Target, addiction module toxin RelE: MSFPKFAFAADPRALDDLREAPTEIRDLALLSLQDLVHGEQRGQRLDDRHGQDLSDCRKLYVDAKVDWRIVYQERPAPAGSLHKREIFLVAMRPRAGFEAYNTAFHRLGRTRTTASPRATAARARSPRTVSVRTSASPTPQRRTVPVATAAPTAPLAQKGPSR

Starting minibinder: QRLRRRIIGALSMSKDYLEQASDDEDAKKRYKELLDAFKAADTDDVEELKKMYSEINDIFLKNI

Modelled complex:
Amino acid sequence: MSFPKFAFAADPRALDDLREAPTEIRDLALLSLQDLVHGEQRGQRLDDRHGQDLSDCRKLYVDAKVDWRIVYQERPAPAGSLHKREIFLVAMRPRAGFEAYNTAFHRLGRTRTTASPRATAARARSPRTVSVRTSASPTPQRRTVPVATAAPTAPLAQKGPSR
Amino acid sequence: QRLRRRIIGALSMSKDYLEQASDDEDAKKRYKELLDAFKAADTDDVEELKKMYSEINDIFLKNI
């Protein structure tokens, strides 16, 4: 049996979510968290919703039969940890009315995002990509006819409804 | 087998929290007793493992 893959940490208010939940929900959530730290499950990545950027969070159903969600992040583990990464629990709340996601957004201290400035958009193009060395605009006008590789990759235009 | 894995996960989660956030020496002592009991448990006794699992989760939740 392998050791847990992740360390664990939590927002204290998320631990209150566990204490305050109905017993059946809490027990199911604990099982799911224990599977998460072993890497046996992985939640679905969230997306920006109505200007609420949760793209660094994941969601997991507490159970297939209940409409409750665990919202968490994968973070670097603290210095001195036996693990490289940690599961950070942000919220465990009902999904109805988007409560779980709204709660997580509020707890992370975030404000709704409007249109990004151009400089921010350039940095957001790839998460760890080195900066482009060229000054060239990244505009697709450069896709005029050097031609042979004219199949532009669609970036993720796919919108997952699970967002 | 899955229950043993979940006990290991629950112990790991409790250890991280107790070492970082708790001054509760009674909880730390009880955690150590449960860890030692789990290491000594060489049994297919599912009911004993379920009791350990429940107690570990109770320690976790009380130190929140």

All structures and binding effects here are computed estimates that would need confirming by experiment.

## Mutant 1

Problem: Binder A10, in helix 1, rests against target Q34. Is it true that A10S leaves predicted binding unaffected?

Solution: No, it drops sharply. Serine only grazes Q34, and binder N57 loses its hydrogen bond to that residue. A hydroxyl may suit this spot less than a plain methyl. The starting design remains the template, the best so far, until a mutant outranks it.

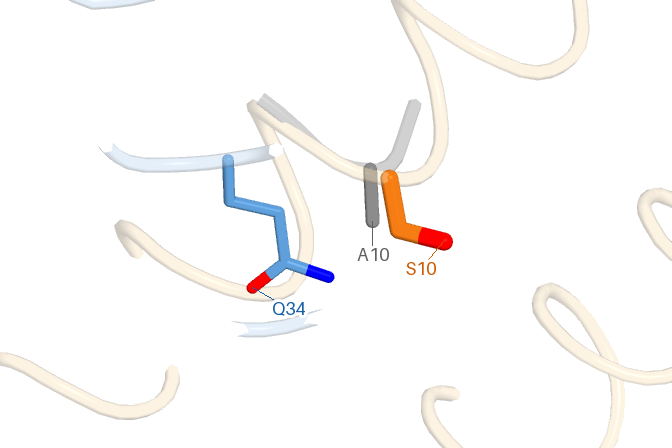
A10S beside target Q34, with the old side chain gray, the new one orange and the target blue. These views use one predicted model apiece and draw its polar contacts as dashes; the text counts only contacts that most of the models share.

## Mutant 2

Problem: Binder R5 (helix 1) contacts target H38 and forms a salt bridge with E40, while binder L61 (helix 3) lies against target L18 and R26. Predict the consequence of R5V with L61K.

Solution: Much weaker engagement is expected, and no reliable complex emerges. Losing the charge pair or placing lysine near positive R26 could each contribute.

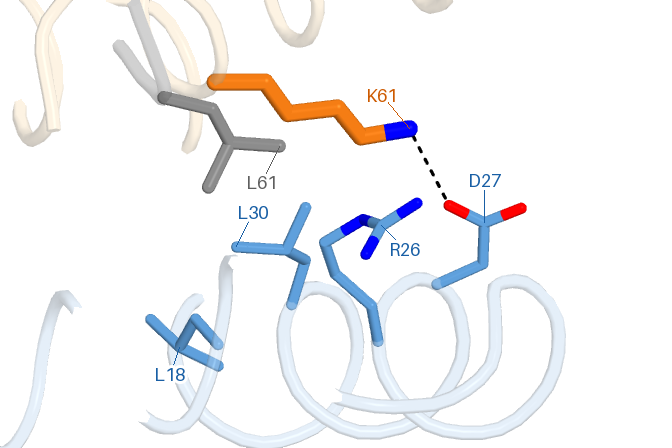
L61K among target L18, R26, D27 and L30.

## Mutant 3

Problem: Binder Y53, in helix 3, touches target L31 and hydrogen-bonds to Q34. What happens to binding with Y53D?

Solution: Predicted binding gets much weaker, and the binder's placement becomes uncertain. A short, charged aspartate probably cannot cover the leucine as an aromatic ring does.

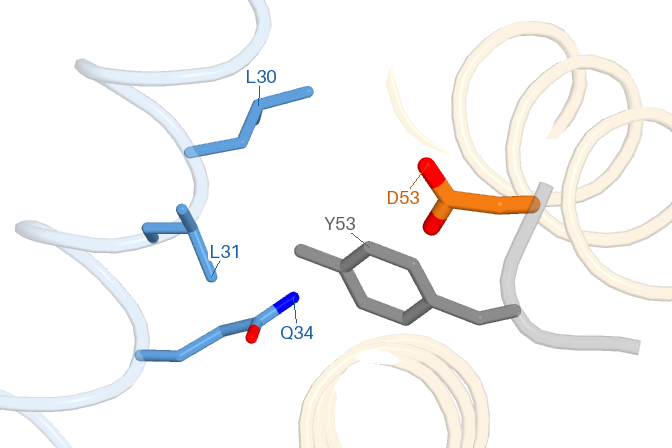
Y53D near target L30, L31 and Q34.

## Mutant 4

Problem: Binder Q20 (helix 1) has no lasting target contact, whereas Y53 meets target L31 and Q34. Is Q20R with Y53D good or bad for binding?

Solution: Very bad, by prediction, with no dependable structure. Y53D is damaging alone and probably explains the loss; Q20R does not rescue it.

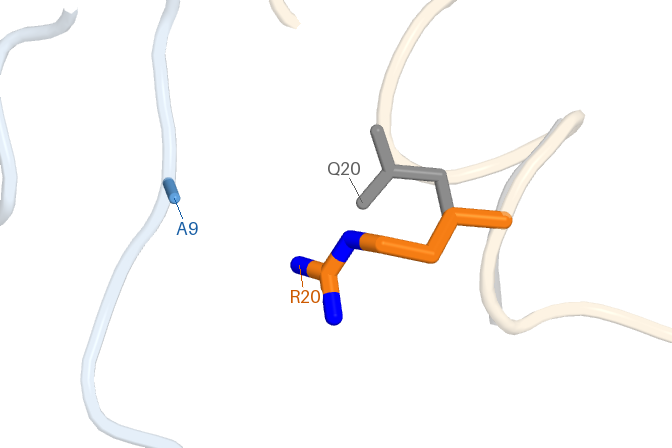
Q20R near target A9, overlaid on the template's pose.

## Mutant 5

Problem: Binder A10 sets its methyl against target Q34. After A10I, does binding go down?

Solution: Yes, predicted binding falls steeply, leaving no trustworthy arrangement. Branched isoleucine may crowd the target helix. Together with A10S, this suggests a place for something both small and nonpolar.

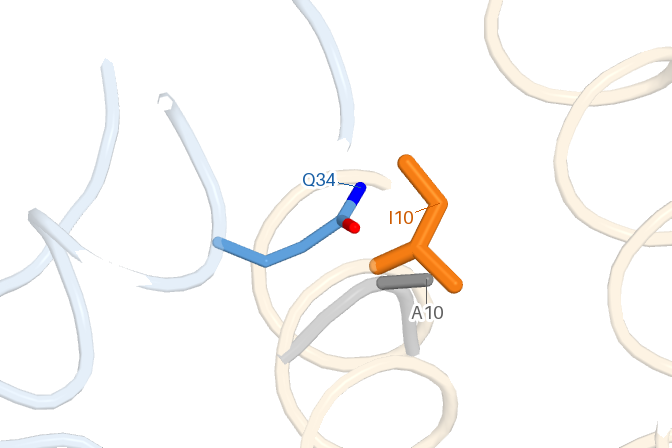
A10I beside target Q34.

## Mutant 6

Problem: Binder R5 contacts target H38 and E40, and binder M13 (helix 1) nestles among target F8, L33, Q34 and V37. Is it true that R5Y with M13V leaves binding unaffected?

Solution: No, predicted binding rises, and this mutant becomes the template. Both residues keep their neighbors, though the salt bridge goes. Binder Y17 gains contacts with target F8, A9 and the A10 backbone, while binder D16 and F60 release target F8. The new ring or the rearranged packing may help, but neither substitution can be credited alone.

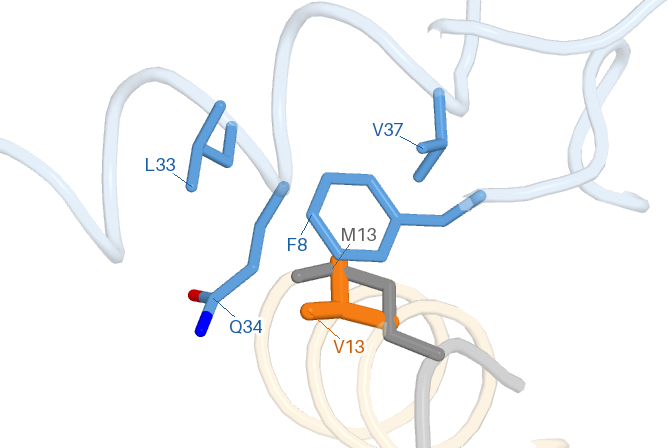
M13V among target F8, L33, Q34 and V37.

## Mutant 7

Problem: Binder G9 (helix 1) hydrogen-bonds through its backbone to target H38, binder V13 occupies the patch around target F8, and binder Y53 meets target Q34. Predict the consequence of combining G9I, V13M and Y53D.

Solution: Modelled engagement is far weaker, with no settled placement. Y53D is the obvious suspect, although bulk at position 9 may add crowding.

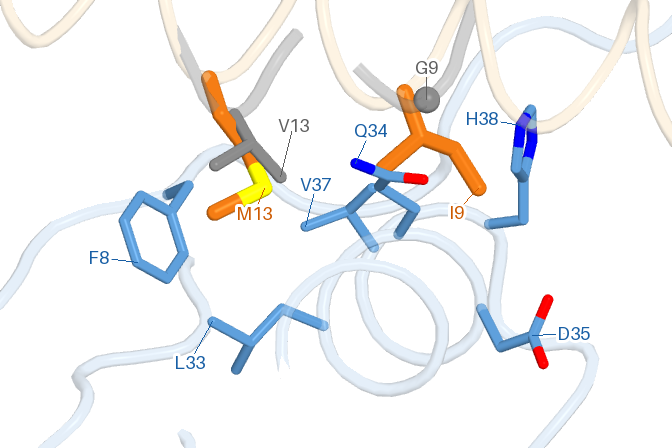
V13M and G9I near target F8, V37 and H38, overlaid on the template's pose.

## Mutant 8

Problem: The binder's terminal I64 touches target L15 and R19, and its backbone hydrogen-bonds to R19. What happens with I64V?

Solution: Predicted binding gets weaker. Valine keeps the L15 contact and the hydrogen bond but no longer leans on R19, plausibly because it is one carbon smaller.

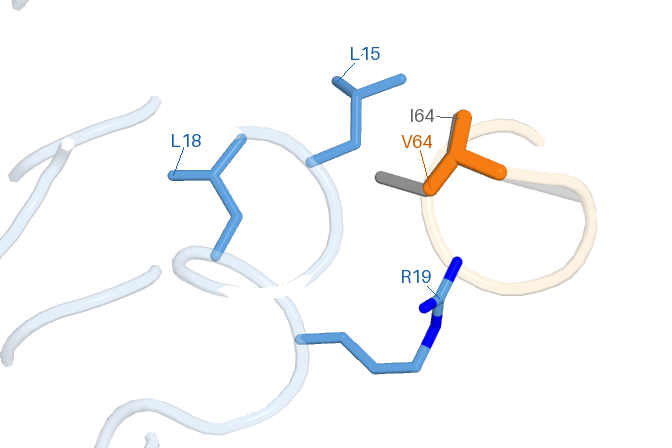
I64V beside target L15, L18 and R19.

## Mutant 9

Problem: Binder S12 (helix 1) touches target P4, while binder N57 (helix 3) touches target L30 and hydrogen-bonds to Q34. Is S12G with N57F good or bad?

Solution: Very bad for predicted binding, and the complex is poorly defined. Glycine may loosen the helix, and bulky phenylalanine cannot supply asparagine's hydrogen bond. Either could be responsible.

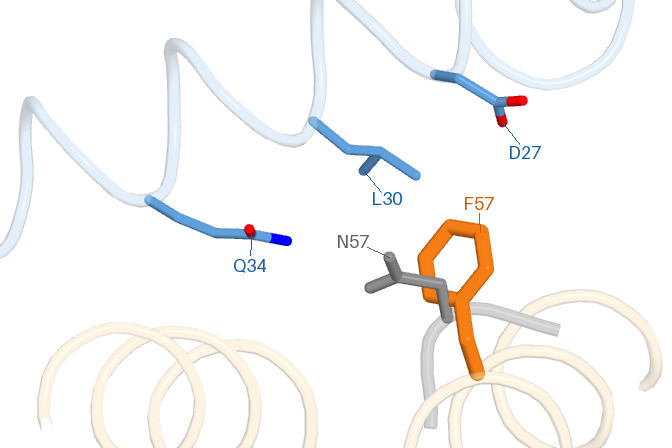
N57F near target D27, L30 and Q34, overlaid on the template's pose.

## Mutant 10

Problem: Binder R6 (helix 1) lies on target L31 and forms a salt bridge with D35, while binder Y53 and N57 hydrogen-bond to target Q34. After R6N, Y53K and N57S, does binding go down?

Solution: Yes, computed binding drops greatly, with no credible docking. All three substitutions face the same target helix and may jointly loosen the grip on it.

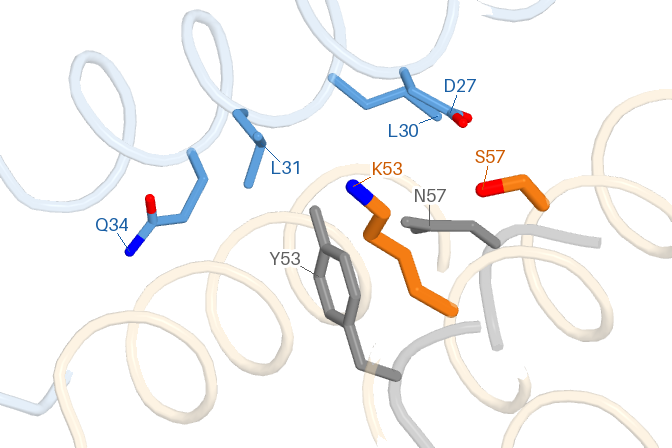
Y53K and N57S near target D27, L30, L31 and Q34.

## Mutant 11

Problem: Binder R6 spans target L31 and D35. Is it true that R6V alone leaves binding unaffected?

Solution: No, a large drop is predicted, and the new contacts cannot be read reliably. Valine lacks both the reach and the charge to pair with D35, which likely accounts for the loss.

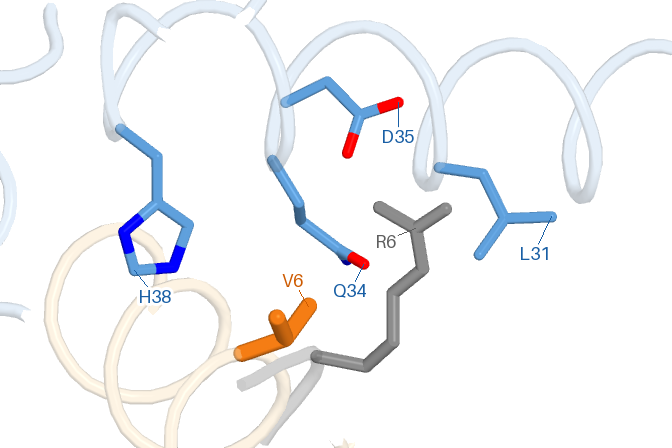
R6V near target L31 and D35, overlaid on the template's pose.

## Mutant 12

Problem: Binder S12, V13 and N57 touch target P4, the F8 patch and L30, respectively. Predict the consequence of combining S12G, V13M and N57F.

Solution: Far weaker engagement is expected, again without a clear structure. Whatever methionine offers, it does not offset the substitutions shared with mutant 9.

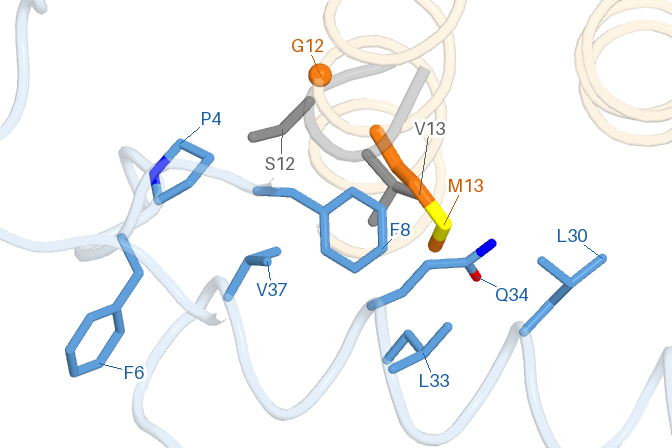
V13M and S12G near target P4, F8 and V37, overlaid on the template's pose.

## Mutant 13

Problem: Binder Q1 (the N-terminus) and N63 (helix 3) make no consistent target contact, while V13 sits among target F8, L33, Q34 and V37. What happens with Q1S, V13M and N63D?

Solution: Predicted binding improves greatly, and all three enter the template. S1 stays free, M13 keeps valine's partners, and D63 just brushes target R19. Binder Y5 and R6 gain hydrogen bonds to target D35 and the L31 backbone, respectively, while binder A10 and Y17 lose some packing. Methionine may fill the hydrophobic patch better, and aspartate may complement R19's charge, but their effects are not separated.

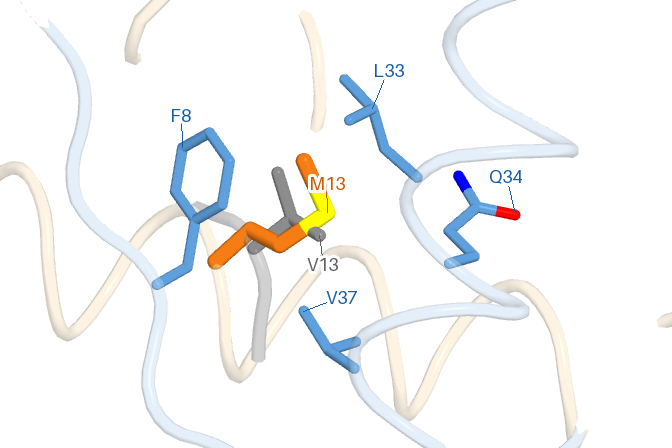
V13M among target F8, L33, Q34 and V37.

## Mutant 14

Problem: Binder Y53 now rests on target Q34 and hydrogen-bonds to it. Is Y53F good or bad for binding?

Solution: Good, by prediction, so F53 joins the template. The binder shifts, setting the ring against target D27 and L31. Binder Y5 trades target D35 and H38 for a hydrogen bond to S2, and binder A10 and Y17 regain contact with target Q34 and F8. Removing the hydroxyl seems to free the ring for a better fit.

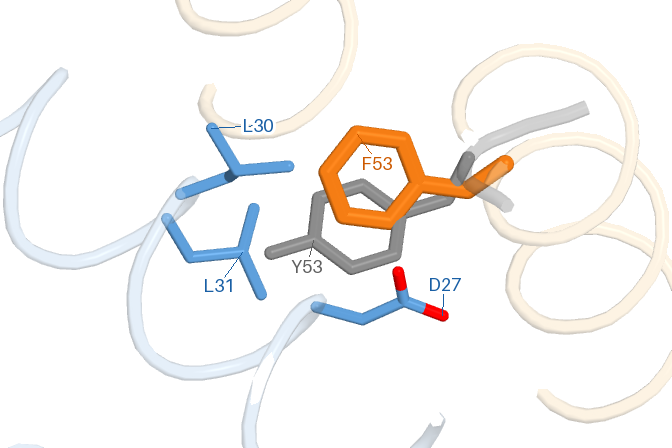
Y53F near target D27, L30 and L31, with the old binder overlaid on the new pose.

## Mutant 15

Problem: Binder Q20 and A21 (helix 1) lack stable target contacts, and F53 lies against target D27 and L31. After Q20R, A21N and F53Y, does binding go down?

Solution: Yes, predicted binding falls, so the template stands. R20 reaches target A9 and P78 and forms a salt bridge with E86, while binder N21 stays free. Y53 returns to target Q34, reversing the contact changes of mutant 14. That reversal probably outweighs any benefit from the salt bridge, though asparagine may also weaken the helix.

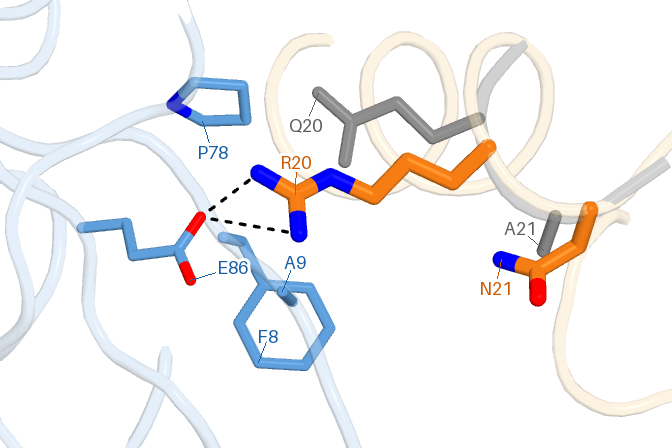
Q20R and A21N with target A9, P78 and E86, the old binder overlaid on the new pose.

## Mutant 16

Problem: Binder Y5 touches target M1 and hydrogen-bonds to S2 and E40, while binder L61 contacts target L18, R19 and R26. Is it true that Y5V with L61N leaves binding unaffected?

Solution: No, modelled binding drops sharply. V5 scarcely reaches M1, and N61 exchanges its packing for hydrogen bonds to target T23 and R26. Binder S54 loses its own bond to R26. The new polar contacts apparently cannot repay the losses at the two sites.

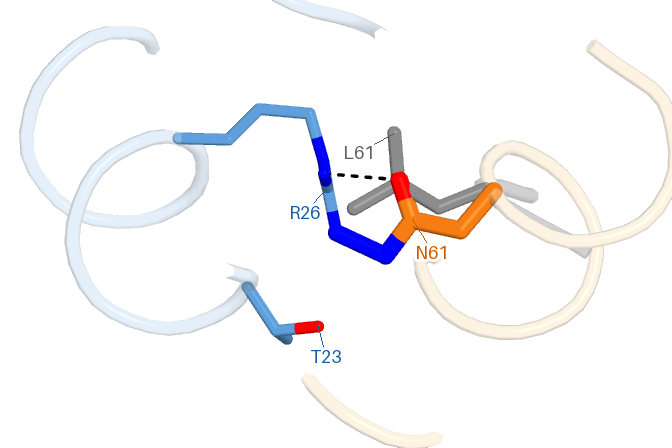
L61N near target T23 and R26, with the old binder overlaid on the new pose.

## Mutant 17

Problem: Binder N57 now hydrogen-bonds to target D27 and touches L30. Predict the consequence of N57E.

Solution: Much weaker engagement is predicted, with no convincing bound arrangement. Glutamate is longer and negatively charged, so it probably repels D27.

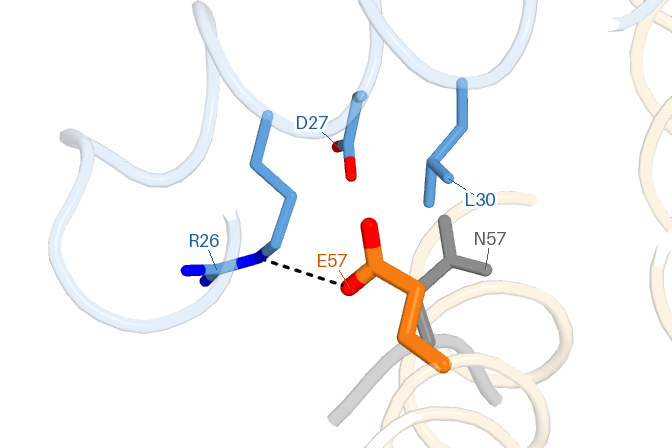
N57E beside target R26, D27 and L30.

## Mutant 18

Problem: Binder G9 skims target M1, Q34 and H38, binder A10 touches Q34, and binder N57 meets target D27 and L30. What happens with G9Y, A10H and N57I?

Solution: Predicted binding gets much weaker. Y9 and H10 add packing and hydrogen-bond to target H38 and the L30 backbone, respectively, but I57 loses the bond to D27. The binder shifts, and its M13 leaves target F8 and L33. The larger rings may wedge helix 1 away from that hydrophobic patch, though no single cause is isolated.

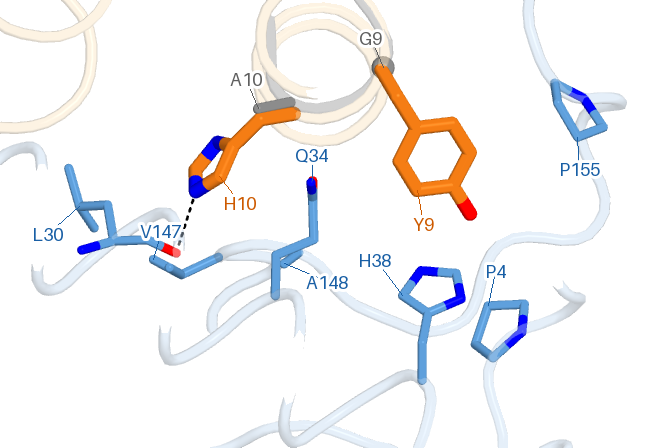
A10H and G9Y near target L30, Q34 and H38, with the old binder overlaid on the new pose.

## What the target wants

The best design is mutant 14: SRLRYRIIGALSMSKDYLEQASDDEDAKKRYKELLDAFKAADTDDVEELKKMFSEINDIFLKDI

It carries Q1S, R5Y, Y53F and N63D, and its predicted binding is far better than the starting design's.

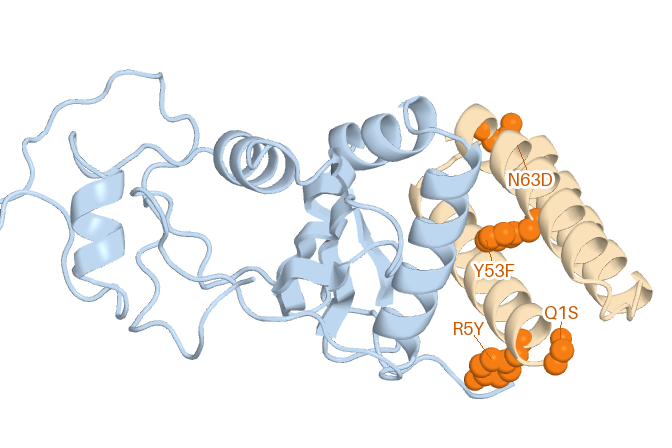
The final complex, with the target pale blue, the binder pale orange and side chains that differ from the start as orange spheres.

On binder helix 1, the predictions favor a long, positive R6 to pair with target D35, and a small, nonpolar A10 against target Q34. Hydrophobic M13 covers target F8, L33 and V37, with the binder's aromatic Y17 extending the contact to target L15. Binder Y5 engages the target's N-terminus and E40, although it, like S1 and D63, is only tested in combination.

On helix 3 and the tail, they favor a nonpolar ring at 53 against target L31, a neutral amide at 57 beside target D27, and full-sized aliphatic residues at 61 and 64 against target L18 and L15. Binder S54 and D58 supply polar partners for target R26.

The predictions argue against negative charge at 53 or 57, shortened side chains at 6 or 64, and a hydroxyl or added bulk at 10. Combined substitutions also cast doubt on bulk at 9 and polar residues at 61. Extra hydrogen bonds and salt bridges appear to be a poor trade when they come at the cost of hydrophobic packing.